# Changing a nanobody against bacterial peptidase M15A

Target, peptidase M15A: MFGFGKLDWSDYPNFSADEFACSHCGKNKIKKELLDKLQELRTYLDFSFVISSGYRCSEHPAEIKKNTSGTHTQGIAVDILCRGDKAYKIITNAGDYGFTGIGVKQKGNDRFIHLDIASLSNGKVRPTVWSY

Starting nanobody binder, numbered sequentially along the chain: QVQLQESGGGLVQAGGSLRLSCAASGSDVEYNMITWYRQAPGKQREWVATMRPGGIIYYASSVEGRFTLSRDNAKNTVYLQMNSLKPEDTAVYYCNLKNDNGNYWGQGTQVTVSS

The two are predicted to dock like this:
């Protein structure tokens, strides 16, 4: 779904709307503020970001049991498939680009970095780093 | 270079079954996120199912209980078993593979379900 009246995806040359769509319902409610920051970080680091998750609806299996709306459900989070030096560069630069939540999964086969722009207004204490 | 080859599409009557295959080269399917999408004529591309590298699988509600995603690491191939097919499952089915180096697509395979 292109955000024709809300998002202009031509502002994001390295991303397409499909990459951020919910893997449960297919809708994409990703926020412009997240995309703006993500594009700036991507441009600075100058390597491809492979998005494994963006928007997640409230019915998504990873979201369904939460007492409060998660950052993916609020459209302010992204998971990036990466490991090694790419993960290191993302982690060490994300804060300078306005990301306040950093989730680290760097063991096993499914390695990614979670980035979000949450604050107390989103129900999250930030800045913070956690591991999965 | 990662390459994906879908196969197994075809014409089937409603209630029938098909197994789609996505054979990969240039990357091991075990370490990749694999997603099936489908696109019917005149419609937006629709997410069908995803297998994360760790083996967790998600299905679209329209196919859950009827479709099963699996992989064979020795053949470097991912399968979409489609049972209890309906005319609304008619579409071109695309395999998508993601890893930390890129996002790769197959050419698609046609599935047609007749009533």
């Amino acid at each position: 779904m292109f955000g024709f009246g809300k998002l202009d995806w031509s502002d994001y040359p390295n991303f397409s709307a499909d990459e951020f769509a919910c893997s449960h319902c297919g809708k994409n409610k990703i926020k412009k503020e997240l995309l703006d920051k993500l594009q700036e970080l991507r441009t600075y680091l100058d390597f491809s970001f492979v998005i494994s998750s963006g928007y997640r609806c409230s019915e998504h299996p990873a979201e369904i049991k939460k007492n409060t709306s998660g950052t993916h459900t609020q459209g302010i989070a992204v998971d990036i498939l990466c490991r090694g030096d790419k993960a290191y560069k993302i982690i060490t630069n994300a804060g300078d680009y306005g990301f306040t939540g950093i989730g680290v999964k760097q063991k096993g086969n499914d390695r990614f970095i979670h980035l979000d722009i949450a604050s107390l207004s989103n129900g999250k204490v930030r800045p913070t780093v956690w591991s999965y | 270079q990662v390459q994906l080859q879908e196969s197994g599409g075809g014409l089937v009557q409603a209630g029938g079954s098909l197994r789609l295959s996505c054979a990969a080269s240039g990357s091991d399917v075990e370490y990749n996120m694999i997603t099936w999408y489908r696109q019917a004529p005149g419609k937006q591309r629709e997410w069908v199912a995803t297998m994360r590298p760790g083996g967790i699988i998600y299905y679209a509600s329209s196919v859950e209980g009827r479709f099963t995603l699996s992989r064979d690491n020795a053949k470097n191939t991912v399968y979409l078993q489609m049972n209890s097919l309906k005319p609304e499952d008619t579409a071109v089915y695309y395999c998508n593979l993601k890893n930390d180096n890129g996002n790769y697509w197959g050419q698609g395979t046609q599935v047609t379900v007749s009533s």

All structures and binding outcomes here are computed predictions, not measurements.

## R52→L + P53→I + Y58→V + D100→V

Does the binder bind the target better with these changes?

Prediction: No, worse. In CDR2, L52 gives up arginine's salt bridge with target D110, and V58 trades target H60 for S23. I53 and V100 both reach target L81, but the hydrogen bonds from CDR3 positions 100 and 101 to target K86 disappear. The new packing may not repay the lost polar contacts. The starting design remains the reference, the best design so far.

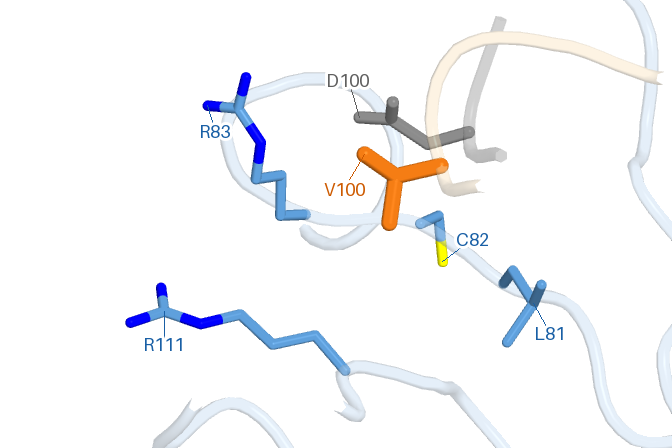
D100→V beside target L81, C82, R83 and R111, with the old side chain gray, the new one orange and target residues blue. Here and below, any dashes link polar atoms that lie close in one sampled model; only those that persist from model to model count as bonds in the text.

## P53→T + Y58→F

Is this mutant a better, worse or equivalent binder?

Prediction: A worse binder. T53 hydrogen-bonds to target D110 but leaves N109, while F58 still lies against target H60 and P61. Elsewhere, binder R52 stops packing against target D110, and framework R45 loses its salt bridge with target D18. These losses may outweigh the gains, and the reference stays.

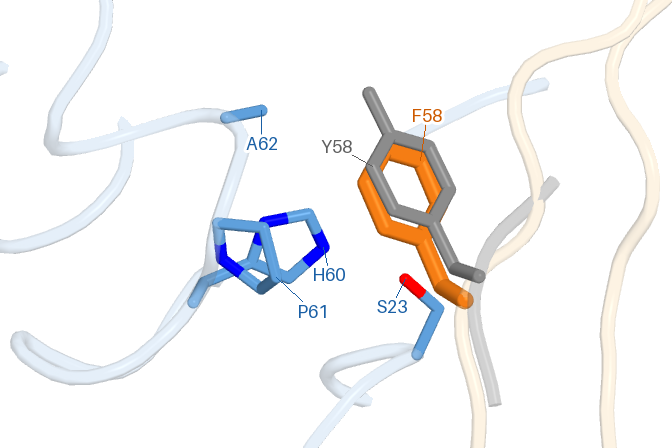
Y58→F beside target S23, H60 and P61.

## N32→S + N99→G + D100→Y + N101→S

Are these changes good or bad news for binding?

Prediction: Good news, binding rises. CDR3 gives up its hydrogen bonds to target K86, but Y100 settles against target L81, C82, R83 and R111 and hydrogen-bonds to the backbone of N109 and R111. An aromatic ring plausibly suits this patch of leucine, cysteine and long arginine side chains. S32, G99 and S101 make little or no contact, though no change is isolated here. This mutant becomes the reference.

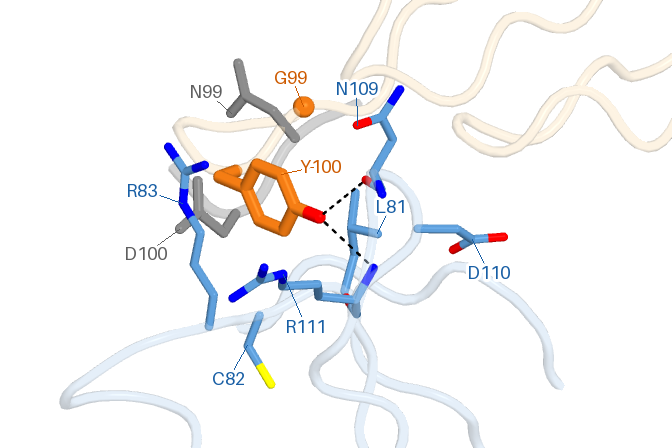
D100→Y and N99→G with target L81, C82, R83, N109 and R111.

## R52→Q + Y58→H + Y100→N + N103→T

How would you describe the impact on binding?

Prediction: Strongly negative, most likely. No reliable bound structure emerges, so the new contacts are unknown. The mutant removes both the charge that paired with target D110 and the ring beside target L81 and R83, and either could matter. The reference stays.

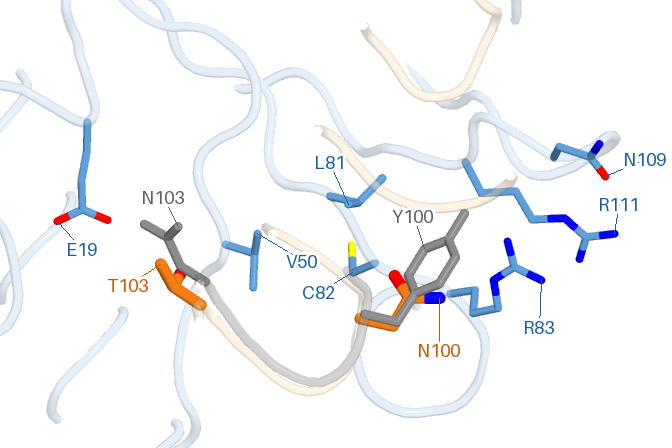
Y100→N and N103→T with target E19, V50, L81, R83 and R111.

## R52→S

After this change, does the binder hold the target more or less tightly?

Prediction: Less tightly, it seems. Arginine packed against target D110 and formed a salt bridge with it, whereas the short, neutral serine only grazes it. As the sole change, this suggests that position 52 benefits from reach and positive charge. The reference keeps R52.

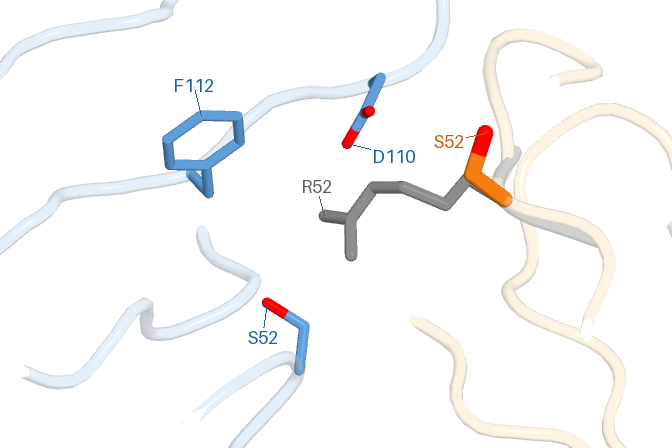
Binder R52→S with target S52, D110 and F112.

## E30→Q + P53→L + Y58→H

What would you expect these changes to do to binding strength, if anything?

Prediction: Probably nothing much. L53 keeps proline's contacts with target N109 and D110 and adds L81. H58 holds target P61 but lets go of H60, and CDR1 position 30 loses a marginal contact with target N109. The effects may be small or may cancel. The reference stays.

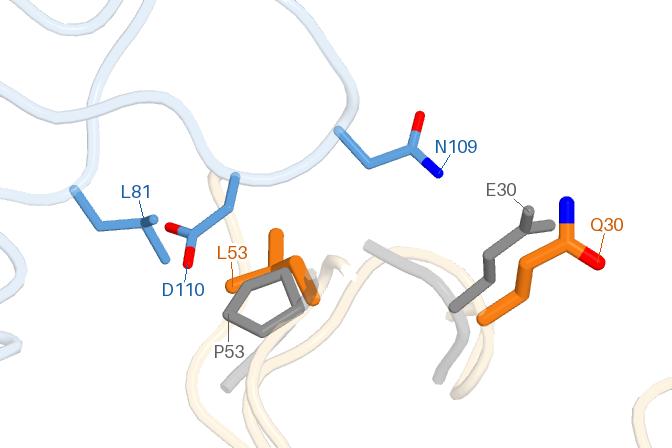
P53→L and E30→Q with target L81, N109 and D110.

## P53→L

Does the binder bind better with this change alone?

Prediction: No, about the same. Leucine again extends the packing from target N109 and D110 to L81. The position evidently has room for a larger nonpolar side chain, but an added contact need not add affinity. The reference keeps P53.

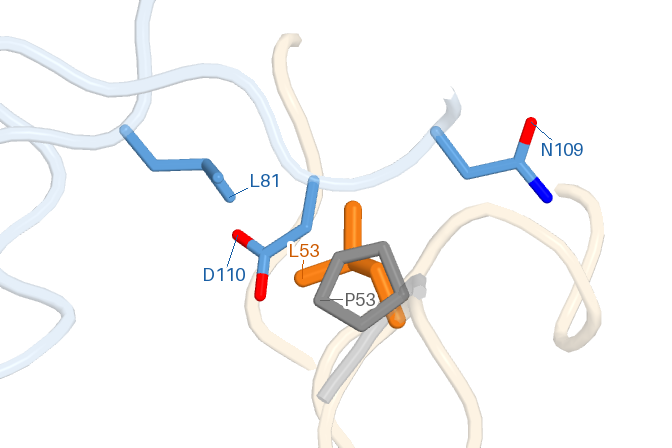
P53→L beside target L81, N109 and D110.

## Y58→F + Y59→L + Y100→Q

Is this binder better, worse or equivalent?

Prediction: Much worse. Q100 keeps only target R83 from tyrosine's broad patch and loses the backbone hydrogen bonds. F58 touches target P61 but no longer H60, while CDR2 position 59 stays peripheral. Losing the ring at 100 is the likeliest cause, though the changes came together. The reference stays.

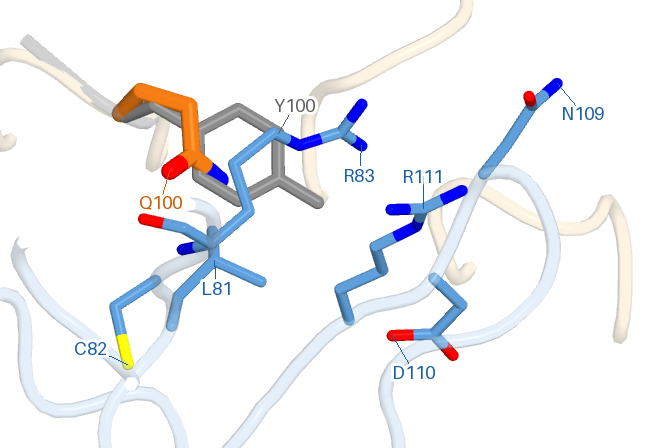
Y100→Q with target L81, C82, R83, N109 and R111.

## E30→G + R52→D + Y59→F + G99→R

Is this mutant good or bad news for binding?

Prediction: Bad news, binding suffers badly. D52 loses the salt bridge and puts a negative charge near target D110, which may repel it. Binder P53 also slips off target N109, although framework W47 gains target G26. G30, F59 and R99 make little or no contact. The reference stays.

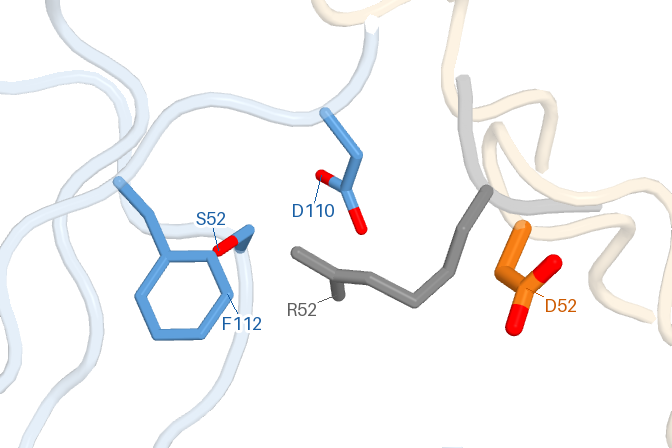
Binder R52→D with target S52, D110 and F112.

## E30→H + M33→L + R52→S + Y100→T

What impact do these changes have on binding?

Prediction: Very negative, most likely. The complex cannot be modelled with confidence. R52→S was already unfavorable alone, and this mutant also replaces the ring at 100 and the CDR1 methionine that rested on target S52. Their shares of the loss are unknown, and the reference stays.

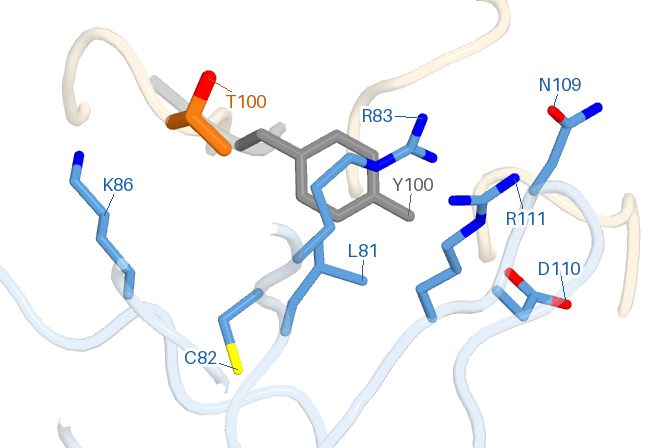
Y100→T with target L81, C82, R83 and R111.

## P53→L + G99→N + N103→Q

Does the binder now hold the target more or less tightly?

Prediction: More tightly, it seems. L53 reaches target L81 as before. The restored N99 only brushes target V50 and L81, and Q103 sits at the edge of target E19. Elsewhere, binder R52 gains a hydrogen bond to the backbone of target S52, and binder Y58 gains target S23. Since P53→L was neutral alone, the gain probably involves the CDR3 changes, perhaps through a shift in fit. This mutant becomes the reference.

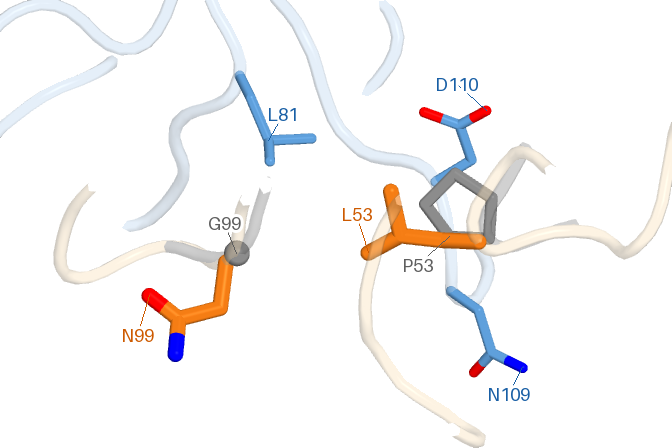
P53→L and G99→N with target L81, N109 and D110.

## Y59→I

What, if anything, should this change do to binding strength?

Prediction: Probably strengthen it. Isoleucine, like tyrosine, hardly meets target H24. However, nearby framework S61 gains a backbone-to-backbone hydrogen bond with that histidine. The benefit may therefore be indirect, coming from how this stretch of the binder sits. I59 joins the reference.

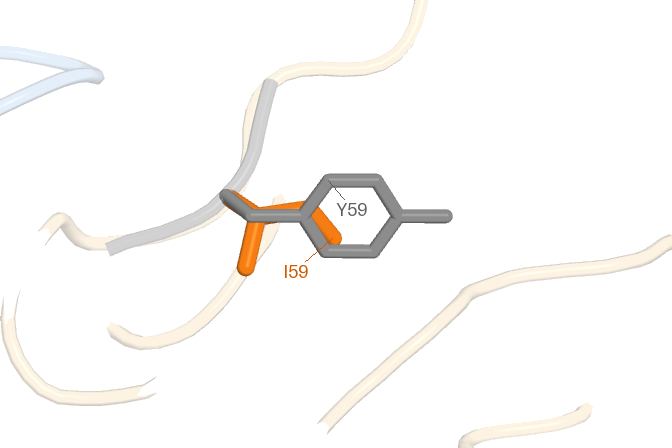
Y59→I, with no target residue close enough to be drawn.

## R52→T + L53→I + Y100→D

Does this mutant bind the target better?

Prediction: No, far worse. T52 loses both the salt bridge with target D110 and the hydrogen bond to target S52, while I53 keeps leucine's partners. D100 forms a salt bridge with target R83 but abandons the rest of tyrosine's patch. Hydrogen bonds from binder S61 to target H24 and binder Q103 to target E19 also go. The new charge pair apparently cannot compensate, and the reference stays.

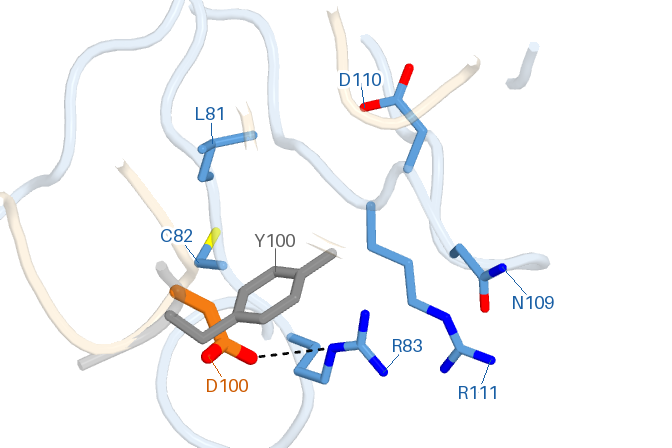
Y100→D with target L81, C82, R83 and R111.

## Y100→Q

Does this single change give a better, worse or equivalent binder?

Prediction: A much worse binder. Glutamine touches target C82 and R83 and hydrogen-bonds to the R83 backbone, but loses L81, N109 and R111. Binder Q103 also loses its hydrogen bond to target E19. This isolates position 100 and suggests that a flexible polar chain cannot replace a broad ring there. The reference keeps Y100.

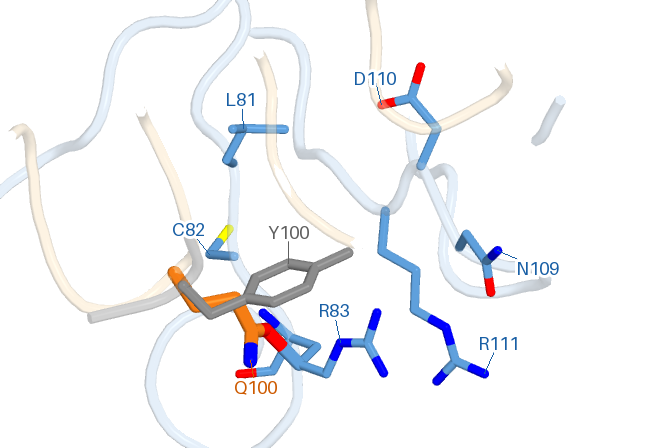
Y100→Q beside target L81, C82, R83 and R111.

## R52→K + G54→A + Y58→V + K98→R

Are these changes good or bad news for binding?

Prediction: Bad news, binding drops sharply. K52 is still positive but leaves target D110 and S52, so charge alone may not suffice. V58 keeps only target S23, A54 makes no lasting contact, and binder L53 loses target N109. In CDR3, R98 still rests on target V50 but lacks lysine's hydrogen bond to the backbone of target I51. No single change can be blamed, and the reference stays.

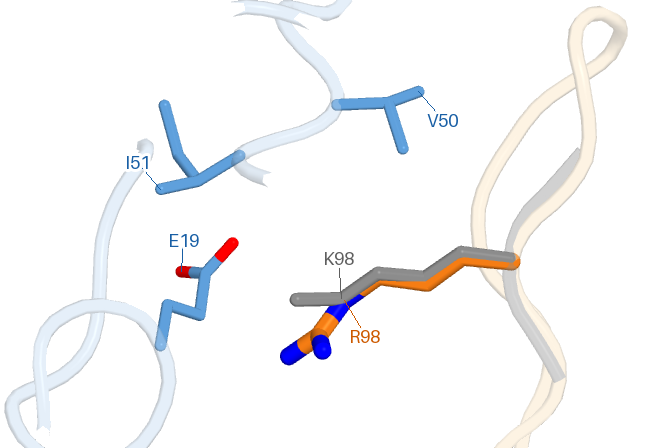
K98→R with target E19, V50 and I51.

## L53→F + G54→L + Y100→I + G102→S

How would you describe this mutant's impact on binding?

Prediction: Strongly negative, most likely. There is no dependable bound structure to inspect. Extra bulk at 53 and 54 could crowd target D110, replacing glycines could strain the loops, and isoleucine lacks the flat face of Y100. These remain guesses, and the reference stays.

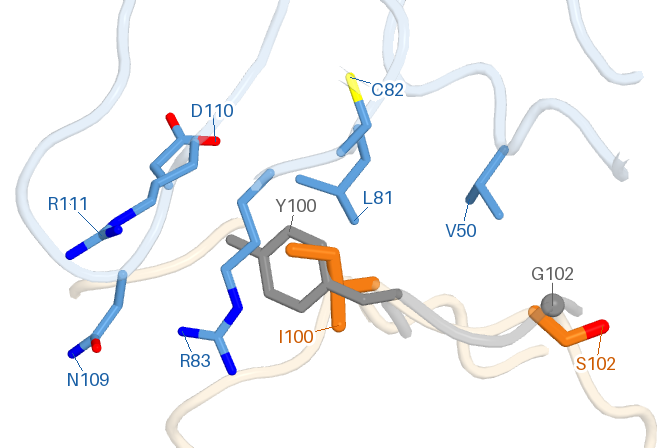
Y100→I and G102→S with target V50, L81, R83 and R111.

## D28→I + L53→P + I59→Y + Y100→E

After these changes, is the target held more or less tightly?

Prediction: Far less tightly, it seems. E100 touches only target R83, so a negative charge again appears a poor substitute for the ring. P53 gives up target L81, and I28 in CDR1 makes no lasting contact. Y59 returns, and the hydrogen bonds from binder S61 to target H24 and binder Q103 to target E19 vanish. The reference stays.

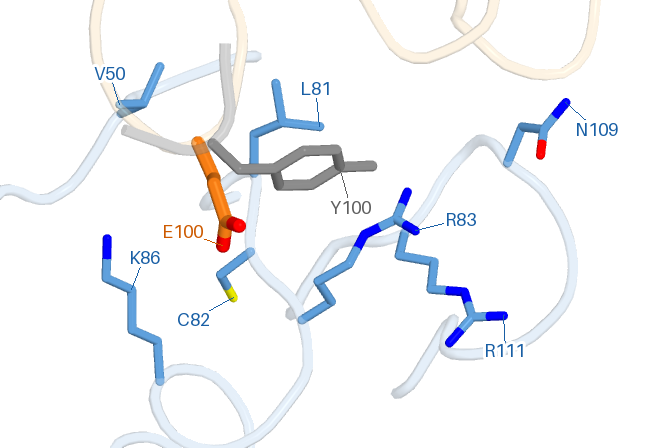
Y100→E with target L81, C82, R83 and R111.

## K98→R + Y100→F

What would you expect this pair to do to binding strength?

Prediction: Probably strengthen it. R98 keeps both the packing on target V50 and the hydrogen bond to the backbone of target I51. F100 covers target L81, C82, R83 and R111 without tyrosine's backbone hydrogen bonds, suggesting that the ring matters more than the hydroxyl. The contacts do not explain the gain or show which change supplies it. This mutant becomes the reference.

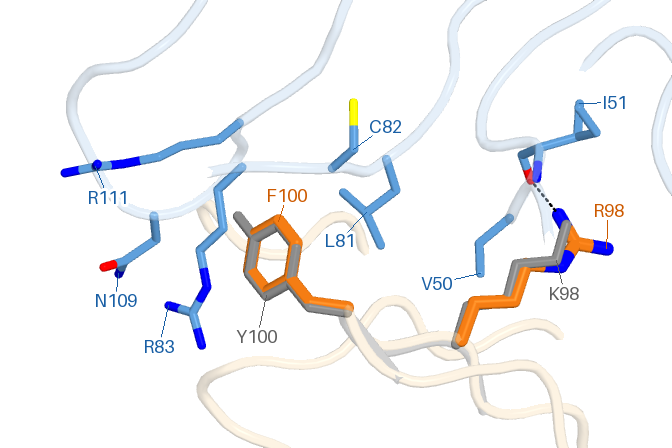
Y100→F and K98→R with target V50, I51, L81, R83 and R111.

## The resulting design

The best design carries N32→S + P53→L + Y59→I + K98→R + D100→F + N101→S + N103→Q. Its interface is modelled with confidence, and it is predicted to bind far better than the start.

Final sequence: QVQLQESGGGLVQAGGSLRLSCAASGSDVEYSMITWYRQAPGKQREWVATMRLGGIIYIASSVEGRFTLSRDNAKNTVYLQMNSLKPEDTAVYYCNLRNFSGQYWGQGTQVTVSS

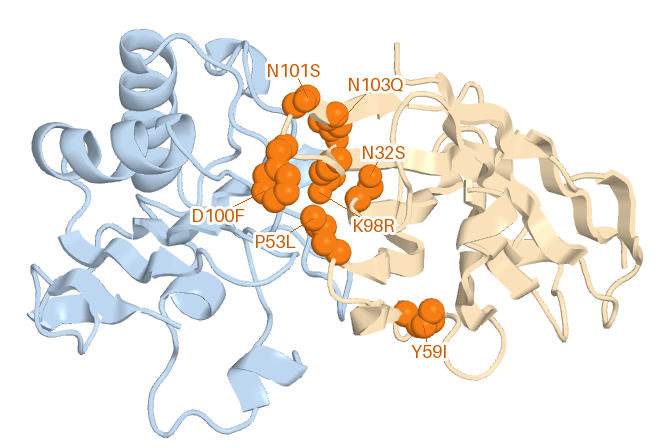
The final complex, with the target pale blue, the binder pale orange and side chains that differ from the start as orange spheres.

## What this target wants from a binder

The predictions favor an aromatic ring, phenylalanine or tyrosine, at binder position 100, against target L81, C82, R83 and R111. They also favor arginine at 52, pairing with target D110 and hydrogen-bonding to target S52. Position 53 accepts proline or leucine, and 98 accepts lysine or arginine beside target V50 and I51. Isoleucine is preferred to tyrosine at 59, apparently indirectly.

Binder Y58 covers target S23, H60 and P61, though it was never changed alone. Binder Y31 and M33 and framework Y37, R45, W47 and S61 complete the modelled interface, with their individual importance untested.

The predictions argue against replacing R52 or putting a nonaromatic residue at 100. Every mutant that removed that arginine or gave up the ring was predicted to bind worse, although only R52→S and Y100→Q show this in isolation.